The target is the beta-lactamase-inhibitor-like PepSY-like domain-containing protein of Flavihumibacter petaseus, with the sequence: MQACSQDTEIDLKESDVPPDVVAAFKGKHPTARNVEWEAEKKGGQFYFEADFEEDSLELEVKLAPDGSFLK

The starting binder is an antibody Fv: VH: QVQLVESGGGLVKPGGSLRLSCAASGFTLSNQSQNWVRQAPGKGLEWVGRIFYVPYGLTTDHAAPVKGRFAISRDDSENTLYLQMNSLKTEDTAVYYCTTGLYDKGFWFDYLFAVWGQGTMVTVSS VL: DIQMTQSPSSLSASVGDRVTITCRAGQSKGILLNWYQQKPGKAPKLLIYAWDDLYSGVPSRFSGSGSGTDFTLTISSLQREDFATYYCQQFGDDYSFGGGTKVEIK

Modelled complex:
């Protein structure tokens, strides 16, 4: 019994991201640069996504609204 | 009991200034972002601006029609949000609301407008 | 800035009717969308956030749908207490509201 859930994403300024999320990200990735944020909903789950560069690699991580990292 | 109460509205002439206050009780403003929203008589809602934390301090942002004329500040010791309005125009006539985010489904959502005051009326007229 | 177009601007309906209200962003870029209810003389109340999440305490007859730039608020069975004006609001490049839809109960 699943409701039809729309996958959606939008780009955010860092200032639109909860401070706890930004702090958690910077704590784990202190050398990240060119950080780009998004708000996403996929499979009914809402999260923030950071796309960034670290050690010449392009990486992404997902964080819950409270700053918890998601798999 | 969570509450926001706006005050400081009144009649002012074009070109004048006015400072609105928004006093919070039952919760602490410093943990959240806040927004000002206005509504002209008989019209819809219009976002005015916000104040929020970033890692290096408080930051504000404003809608284009008020940028440079309005300034948002917060006194955390008094748990009170302010809106300084300068160079007022007749089109600034409105009820002004303060609003803040919420905790829902286990998370803080700073971008939602869940708690609202009852508003304070500002009339800009000759 | 992005214009948010709501339609209709007003409607009349009977208790028990299904009511739909639409909101369209003026650009092709997707937006995060919220819905609010406002009764005369009162501050707005949050109904739906993050496109389709129902705020706690809001009756289940309210629902949100859509994505990208086209969104719908549905009231599955209109009640007397649903007489109000409804606003959509974007979260993204700015926080603008739609023009509102006034729902009148016959």
């Amino acid at each position: 019994m699943q409701a039809c859930s729309q996958d959606t994403e939008i780009d955010l300024k860092e200032s639109d991201v909860p401070p706890d999320v930004v702090a958690a990200f910077k704590g784990k990735h202190p050398t990240a640069r060119n950080v780009e944020w998004e708000a996403e909903k996929k499979g009914g789950q809402f999260y923030f996504e950071a796309d960034f560069e670290e050690d010449s690699l392009e990486l992404e991580v997902k964080l819950a609204p409270d700053g918890s990292f998601l798999k | 009991q969570v509450q926001l109460v706006e005050s400081g509205g009144g009649l002012v002439k074009p070109g004048g200034s006015l400072r609105l206050s928004c006093a919070a009780s039952g919760f602490t403003l410093s943990n959240q972002s806040q927004n000002w929203v206005r509504q002209a008589p008989g019209k819809g809602l219009e976002w005015v601006g916000r104040i929020f934390y970033v890692p290096y301090g408080l930051t504000t942002d404003h809608a284009a029609p008020v940028k440079g004329r309005f300034a948002i500040s917060r006194d955390d010791s008094e748990n009170t949000l302010y809106l300084q309005m300068n160079s007022l125009k007749t089109e600034d006539t409105a009820v002004y609301y303060c609003t803040t985010g919420l905790y829902d489904k286990g998370f803080w959502f700073d971008y939602l407008f869940a708690v609202w005051g009852q508003g304070t009326m500002v009339t800009v007229s000759s | 800035d992005i214009q948010m177009t709501q339609s209709p601007s007003s409607l009349s309906a009977s208790v028990g009717d299904r009511v739909t209200i639409t909101c369209r962003a003026g650009q092709s870029k997707g937006i995060l969308l919220n819905w609010y209810q406002q009764k005369p003389g009162k501050a707005p109340k949050l109904l739906i956030y993050a496109w389709d999440d129902l705020y706690s305490g809001v009756p289940s007859r309210f629902s949100g749908s859509g994505s990208g730039t086209d969104f719908t608020l549905t009231i599955s069975s209109l009640q007397r207490e649903d007489f109000a004006t409804y606003y959509c609001q974007q979260f993204g490049d700015d926080y603008s509201f739609g023009g509102g839809t006034k729902v009148e109960i016959k």

Residues are numbered sequentially along each chain, without an antibody numbering scheme. Nothing here has been measured: the structures and all effects on binding are computational predictions.

The site combines a stretch of the target running from strand residues Thr8 and Ile10 through Ser15 and Asp16 to Pro19 with a surface formed by Lys41, Phe46, Phe48 and Pro65. At the outset, heavy-chain Arg50 forms a salt bridge with the target's Asp16, and the heavy-chain CDR-H3 loop rests on Phe46 and Pro65. The light chain covers Ile10 and Phe46, and its Asp52 and Asp53 pair with the target's Lys41. Each mutant is compared with the parent, meaning the best design up to that point.

Heavy-chain F52H, in CDR-H2, is predicted to be harmless but no improvement, and the parent stays. Phe52 packs against the target's Ser15; histidine keeps that contact and adds a hydrogen bond to Asp16. The new bond may only repay the cost of stripping water from two polar groups.

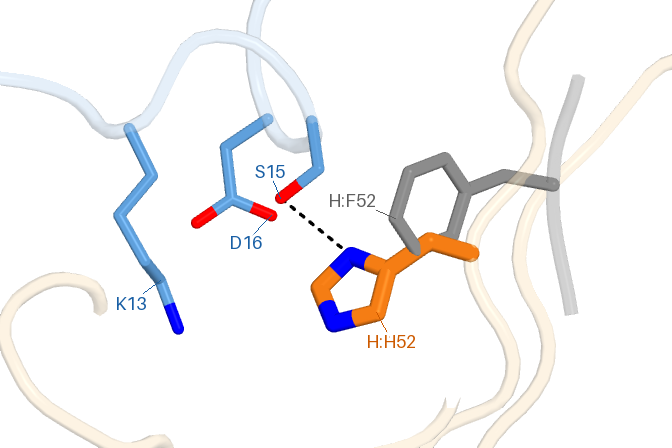
Heavy-chain F52H near the target's Lys13, Ser15 and Asp16, with the old side chain gray, the new one orange and target residues blue. Each close-up shows one of several predicted models, with close polar atoms joined by dashes; the text goes by what most predictions agree on, which may be fewer bonds.

Heavy-chain S33W/light-chain W51D outperforms the parent in silico and is carried forward. Ser33, in CDR-H1, has no steady contact, whereas tryptophan hydrogen-bonds to the backbone of the target's Ser15 and lies along Asp16, Val17, Pro18 and Pro19. An indole suits this stretch, offering an NH to the main chain and a broad face to the prolines. In CDR-L2, light-chain Trp51 gives up its packing on the target's Thr8, Ile10, Lys41 and Phe46, and the aspartate only grazes Lys41. The pose shifts, and light-chain Leu32 now reaches Thr8 and Lys41. The new tryptophan is an attractive explanation, but neither change is tested alone.

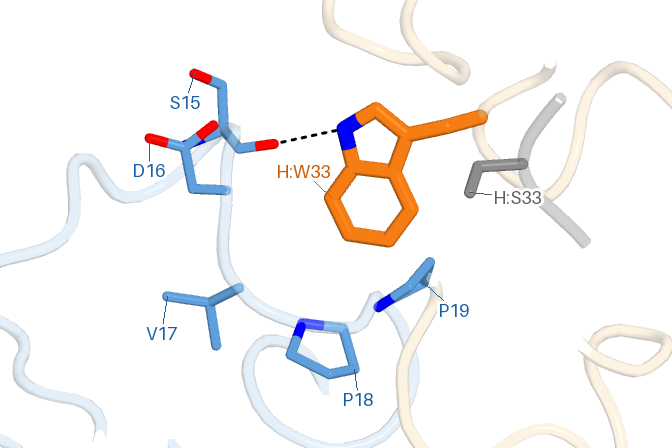
Heavy-chain S33W beside the target's Ser15, Asp16, Val17, Pro18 and Pro19.

Heavy-chain F109Y is predicted to weaken binding and is dropped. In the parent, this CDR-H3 phenylalanine sits among the target's Pro18, Phe46, Phe48 and Pro65, while the tyrosine holds no steady contact. A hydroxyl needs both room and a hydrogen-bond partner, and this nonpolar cluster probably cannot accommodate it.

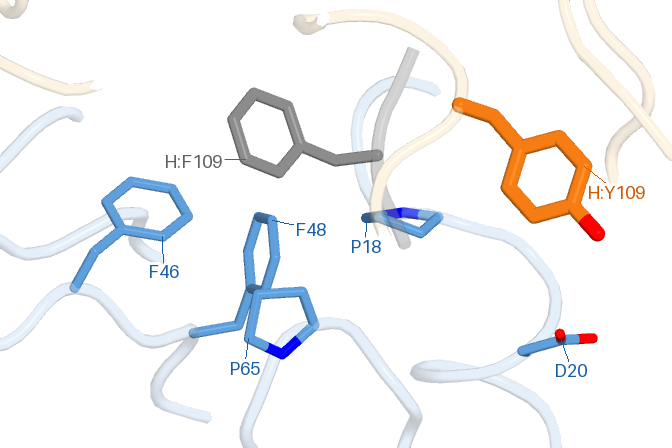
Heavy-chain F109Y with the target's Pro18, Asp20, Phe46, Phe48 and Pro65.

Light-chain D52H comes out behind in the prediction, so the aspartate remains. Its salt bridge from CDR-L2 to the target's Lys41 gives way to glancing contacts with Gln2, Ser5 and Lys41. Light-chain Lys29 gains a salt bridge to the target's Asp11, but heavy-chain Phe109 loses Pro18 and Phe48. A largely neutral histidine is presumably a poor substitute for a carboxylate facing a lysine.

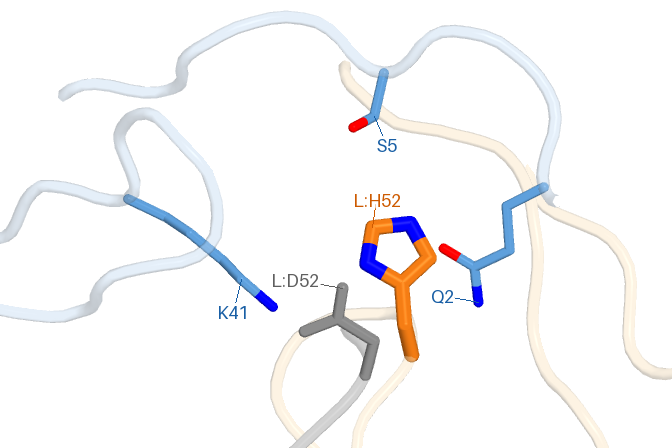
Light-chain D52H near the target's Gln2, Ser5 and Lys41.

Heavy-chain Y53L underperforms in silico and is not kept. From CDR-H2, Tyr53 hydrogen-bonds to the backbone of the target's Val17 and packs on Pro19; leucine maintains neither interaction. The position seems to need the reach of the ring and its polar tip, which a shorter aliphatic group cannot supply.

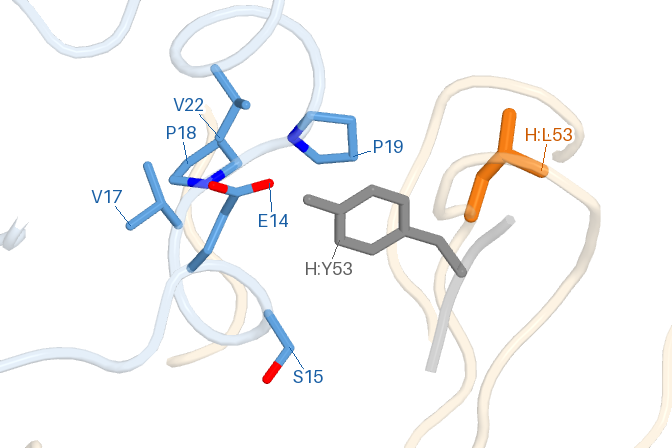
Heavy-chain Y53L with the target's Glu14, Ser15, Val17, Pro18, Pro19 and Val22.

Heavy-chain Y111F/light-chain L32F is predicted to bind better and becomes the parent. In CDR-H3, Tyr111 only brushes the target's Leu12 and Asp16, but phenylalanine packs against Phe46. In CDR-L1, the new Phe32 keeps the leucine's contacts with Thr8, Ile10, Lys41 and Phe46 and extends to Ala39 and Glu40. Flat rings lie well across strands and against other aromatics, so either change could contribute, and their shares cannot be separated.

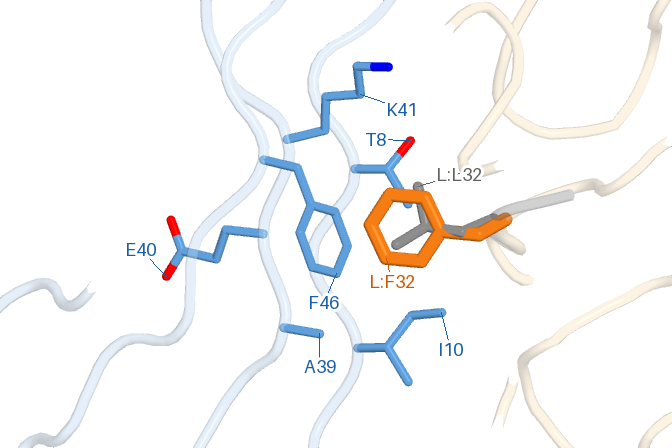
Light-chain L32F against the target's Thr8, Ile10, Ala39, Glu40, Lys41 and Phe46.

Heavy-chain F107Y/light-chain D52N is predicted to be harmful and is set aside. The CDR-H3 ring at 107 packs on the target's Pro65 with or without the hydroxyl. At light-chain 52, the salt bridge to Lys41 becomes a neutral hydrogen bond. Asparagine preserves the shape of aspartate without its charge, so the result fits the reading of D52H, although a cost from the tyrosine cannot be excluded.

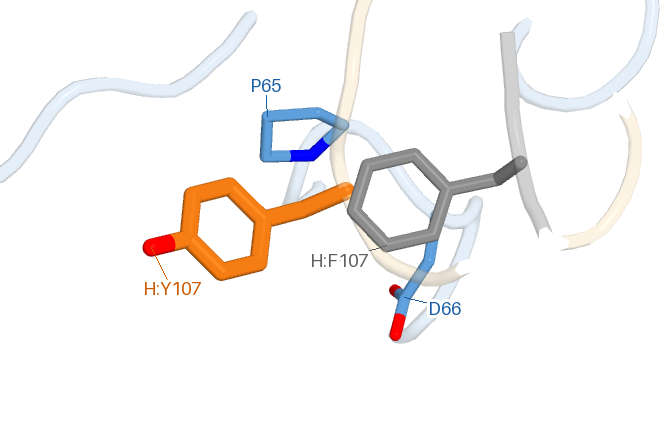
Heavy-chain F107Y by the target's Pro65 and Asp66, with the old binder laid onto the new pose.

With heavy-chain W33L/Y53I, the design is predicted to bind worse, and both aromatics are retained. Leu33 scarcely reaches the target's Ser15, giving up the tryptophan's backbone hydrogen bond and its packing from Asp16 to Pro19. Ile53 still touches Pro19 but cannot bond to the Val17 backbone, and heavy-chain Tyr56 also loses a hydrogen bond to the target's Glu14. Nonpolar bulk alone appears insufficient along this exposed main chain.

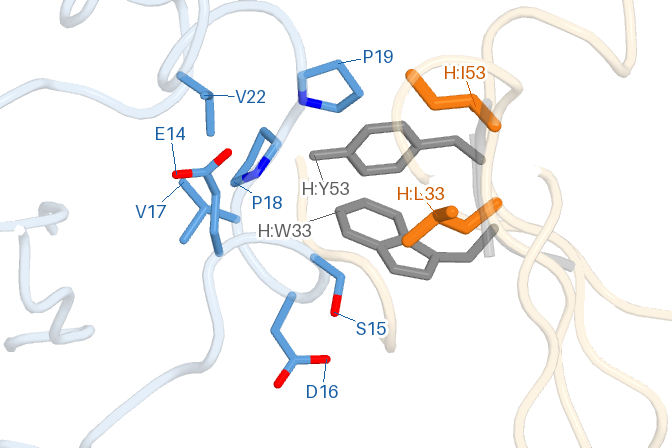
Heavy-chain W33L/Y53I along the target's Glu14 to Pro19 and Val22.

Light-chain F32N/D53M falls far behind in the prediction and is discarded. The changes remove the ring that spans the target's strands from Thr8 to Phe46, and a CDR-L2 carboxylate paired with Lys41. The mutant cannot be placed on the target with confidence, so its contacts are unknown. Losing packing and charge together is a plausible cause, but the blame cannot be divided.

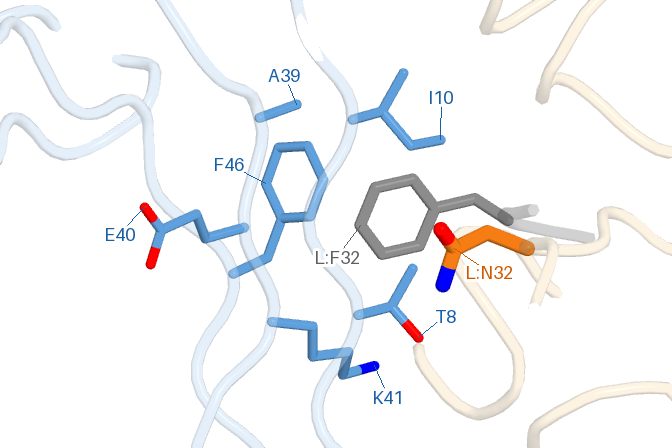
Light-chain F32N with the target's Thr8, Ile10, Ala39, Glu40, Lys41 and Phe46, the mutant laid onto the parent's pose.

Light-chain I31V leaves predicted binding about level, and the parent is unchanged. Ile31, in CDR-L1, skims the target's Thr8, and valine skims Thr8 and Ile10. With so little contact, one methylene group probably matters little.

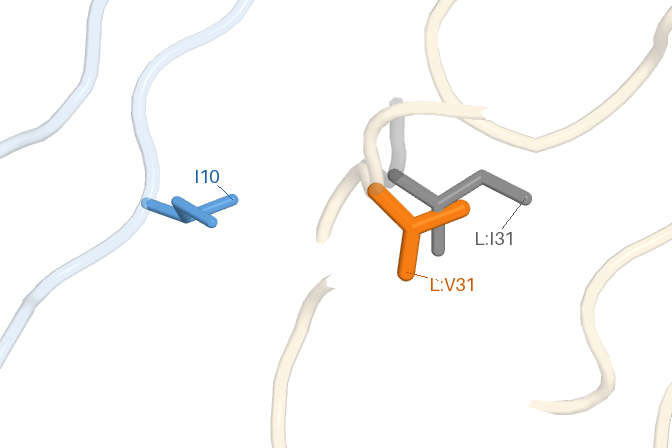
Light-chain I31V near the target's Ile10.

Light-chain F32W is predicted to strengthen binding greatly and gives the new parent. Tryptophan keeps the packing on the target's Thr8, Ile10, Ala39 and Phe46, exchanges Glu40 and Lys41 for Glu9, and adds a hydrogen bond to Thr8. Heavy-chain Tyr103 and light-chain Tyr49 also close onto Phe46, and heavy-chain Asp110 meets the target's Asp16. Meanwhile heavy-chain Trp33 loses Pro19, and light-chain Ser67 loses a bond to the Gln6 backbone. Because the change is made alone, the gain belongs to it. The larger ring and its NH probably match a surface where a threonine hydroxyl borders nonpolar side chains.

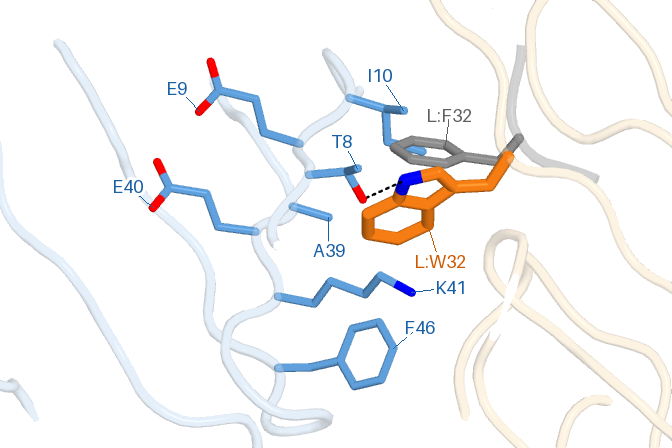
Light-chain F32W against the target's Thr8, Glu9, Ile10, Ala39, Glu40, Lys41 and Phe46, with the old binder laid onto the new pose.

Heavy-chain G101P/light-chain W32F underperforms by a wide margin in silico and is dropped. Neither glycine nor proline at this CDR-H3 position holds a steady contact. Phe32 resumes its earlier footprint, without the hydrogen bond to the target's Thr8. In the heavy chain, Tyr103 leaves the target's Phe46, Phe107 leaves Asp66 and Phe109 leaves Pro18. Proline may distort the loop, but undoing F32W could by itself explain a large loss.

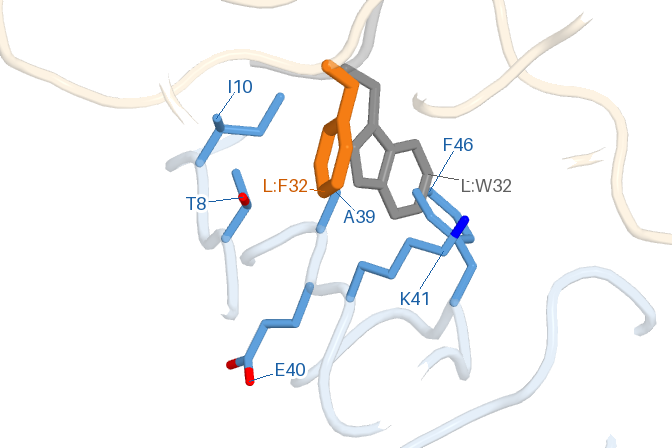
Light-chain W32F with the target's Thr8, Ile10, Ala39, Glu40, Lys41 and Phe46, the old binder laid onto the new pose.

Heavy-chain F52Y/light-chain W32F is predicted to bind far worse, and the parent stands. Tyr52 packs on the target's Ser15 as phenylalanine does, while light-chain 32 again loses its bond to Thr8. The pose shifts, and heavy-chain Trp33, Tyr53 and Tyr56 lose their hydrogen bonds to Ser15, Val17 and Glu14, respectively. New packing of Trp33 on Pro19 and light-chain Phe91 on Phe46 evidently does not compensate. The tyrosine's own effect remains unresolved.

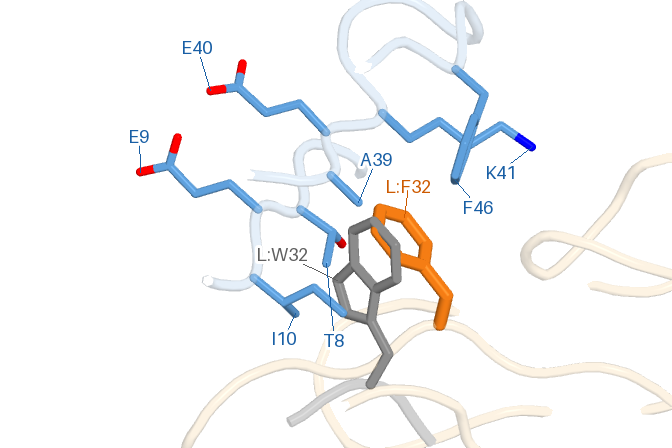
Light-chain W32F with the target's Thr8, Glu9, Ile10, Ala39, Glu40, Lys41 and Phe46.

For heavy-chain L112G/light-chain W32F, the prediction is much weaker binding, so neither change is kept. Position 112, in CDR-H3, has no steady contact with either side chain. The bond to the target's Thr8 disappears, heavy-chain Tyr103 and light-chain Tyr49 withdraw from Phe46, and light-chain Ala50 stops packing on Lys41. Much of this reverses the gains of F32W, and the contacts do not show whether glycine adds a cost.

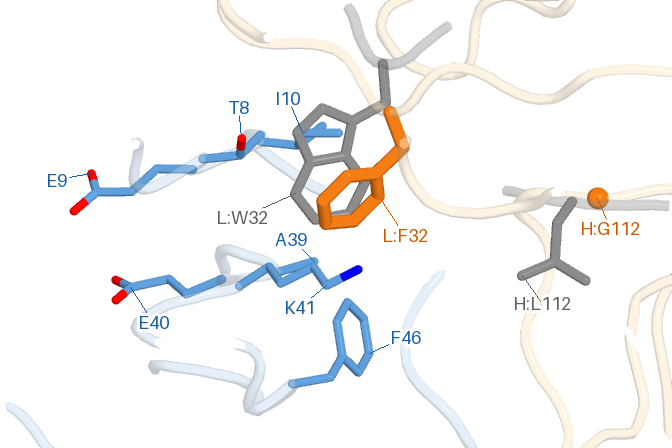
Heavy-chain L112G/light-chain W32F with the target's Thr8, Glu9, Ile10, Ala39, Glu40, Lys41 and Phe46.

Heavy-chain W108F/light-chain W32F comes out far behind in the prediction and is not adopted. Either ring at 108, in CDR-H3, only grazes the target's Pro18. The Thr8 bond is lost with the light-chain tryptophan, and heavy-chain Tyr103 and Phe111 leave Phe46, although heavy-chain Trp33 gains packing on Ser15 and Pro19. Of the two tryptophans removed, the one that lies across the target's strands is the likelier source of the loss.

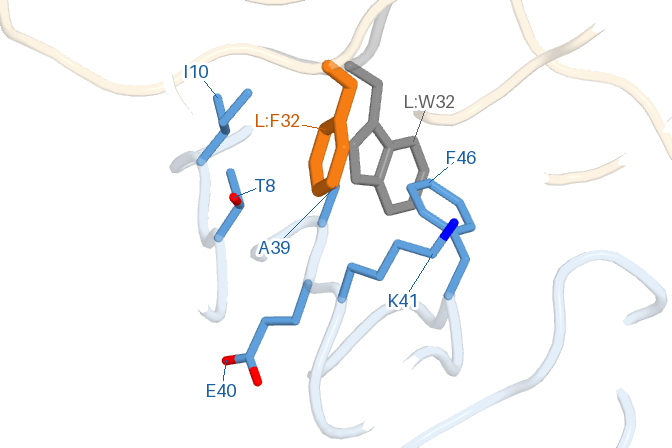
Light-chain W32F beside the target's Thr8, Ile10, Ala39, Glu40, Lys41 and Phe46, with the old binder laid onto the new pose.

Heavy-chain N31R/light-chain W32F is predicted to be very harmful and is set aside. Asn31, in CDR-H1, brushes the target's Pro19, and arginine also approaches Asp20 without forming a salt bridge. Phe32 cannot hydrogen-bond to Thr8, and heavy-chain Tyr103 and light-chain Tyr49 both leave Phe46. Similar losses with such different accompanying changes point to W32F as the common cause.

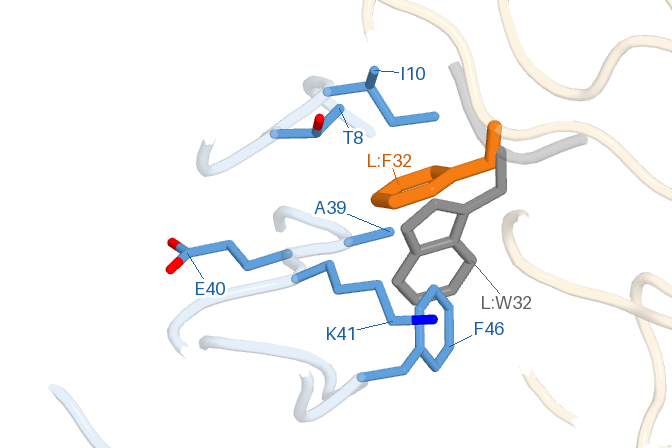
Light-chain W32F against the target's Thr8, Ile10, Ala39, Glu40, Lys41 and Phe46, with the old binder laid onto the new pose.

Light-chain I31F makes no appreciable difference in silico, and isoleucine stays. Both side chains make only slight contact with the target's Ile10. Together with I31V, this suggests that position 31 lies at the rim, where extra bulk finds little to pack against.

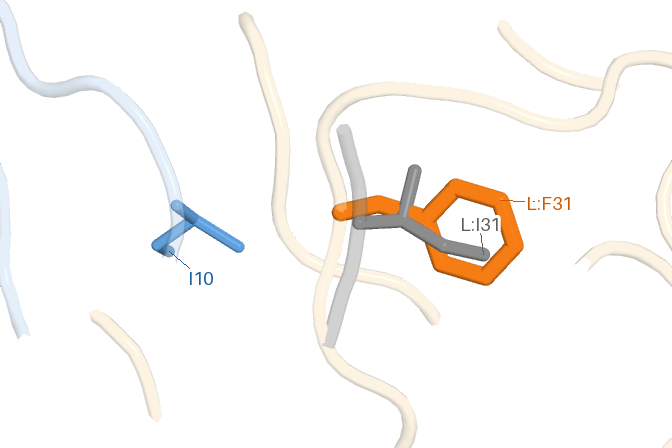
Light-chain I31F near the target's Ile10.

The best design overall carries heavy-chain S33W/Y111F and light-chain L32W/W51D. It is predicted to bind far better than the starting antibody, with a confidently modelled interface, and its sequence is: VH: QVQLVESGGGLVKPGGSLRLSCAASGFTLSNQWQNWVRQAPGKGLEWVGRIFYVPYGLTTDHAAPVKGRFAISRDDSENTLYLQMNSLKTEDTAVYYCTTGLYDKGFWFDFLFAVWGQGTMVTVSS VL: DIQMTQSPSSLSASVGDRVTITCRAGQSKGIWLNWYQQKPGKAPKLLIYADDDLYSGVPSRFSGSGSGTDFTLTISSLQREDFATYYCQQFGDDYSFGGGTKVEIK

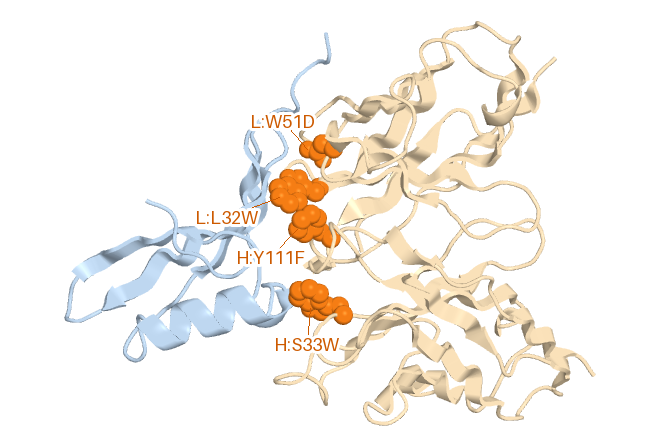
The final complex, with the target pale blue, the binder pale orange and the side chains that differ from the start shown as orange spheres.

Against this target, the predictions favor aromatic side chains matched to the local polarity. The clearest preference is for tryptophan at light-chain 32, covering the target's Ile10, Ala39 and Phe46 while hydrogen-bonding to Thr8. Heavy-chain Trp33 and Tyr53 similarly combine packing along the segment from Asp16 to Pro19 with bonds to the backbone of Ser15 and Val17. The nonpolar cluster of Pro18, Phe46, Phe48 and Pro65 prefers a plain phenylalanine at heavy-chain 109, with Phe111 nearby on Phe46.

The favored design also pairs charges: light-chain Asp52 and Asp53 face the target's Lys41, and heavy-chain Arg50, never varied, faces Asp16. The predictions argue against a smaller side chain at light-chain 32, a hydroxyl at heavy-chain 109, aliphatic replacements for the rings that bond to the target's backbone, and removal of the negative charge beside Lys41. Light-chain 31 tolerates the nonpolar changes tried, and histidine is tolerated at heavy-chain 52, but neither offers a predicted gain.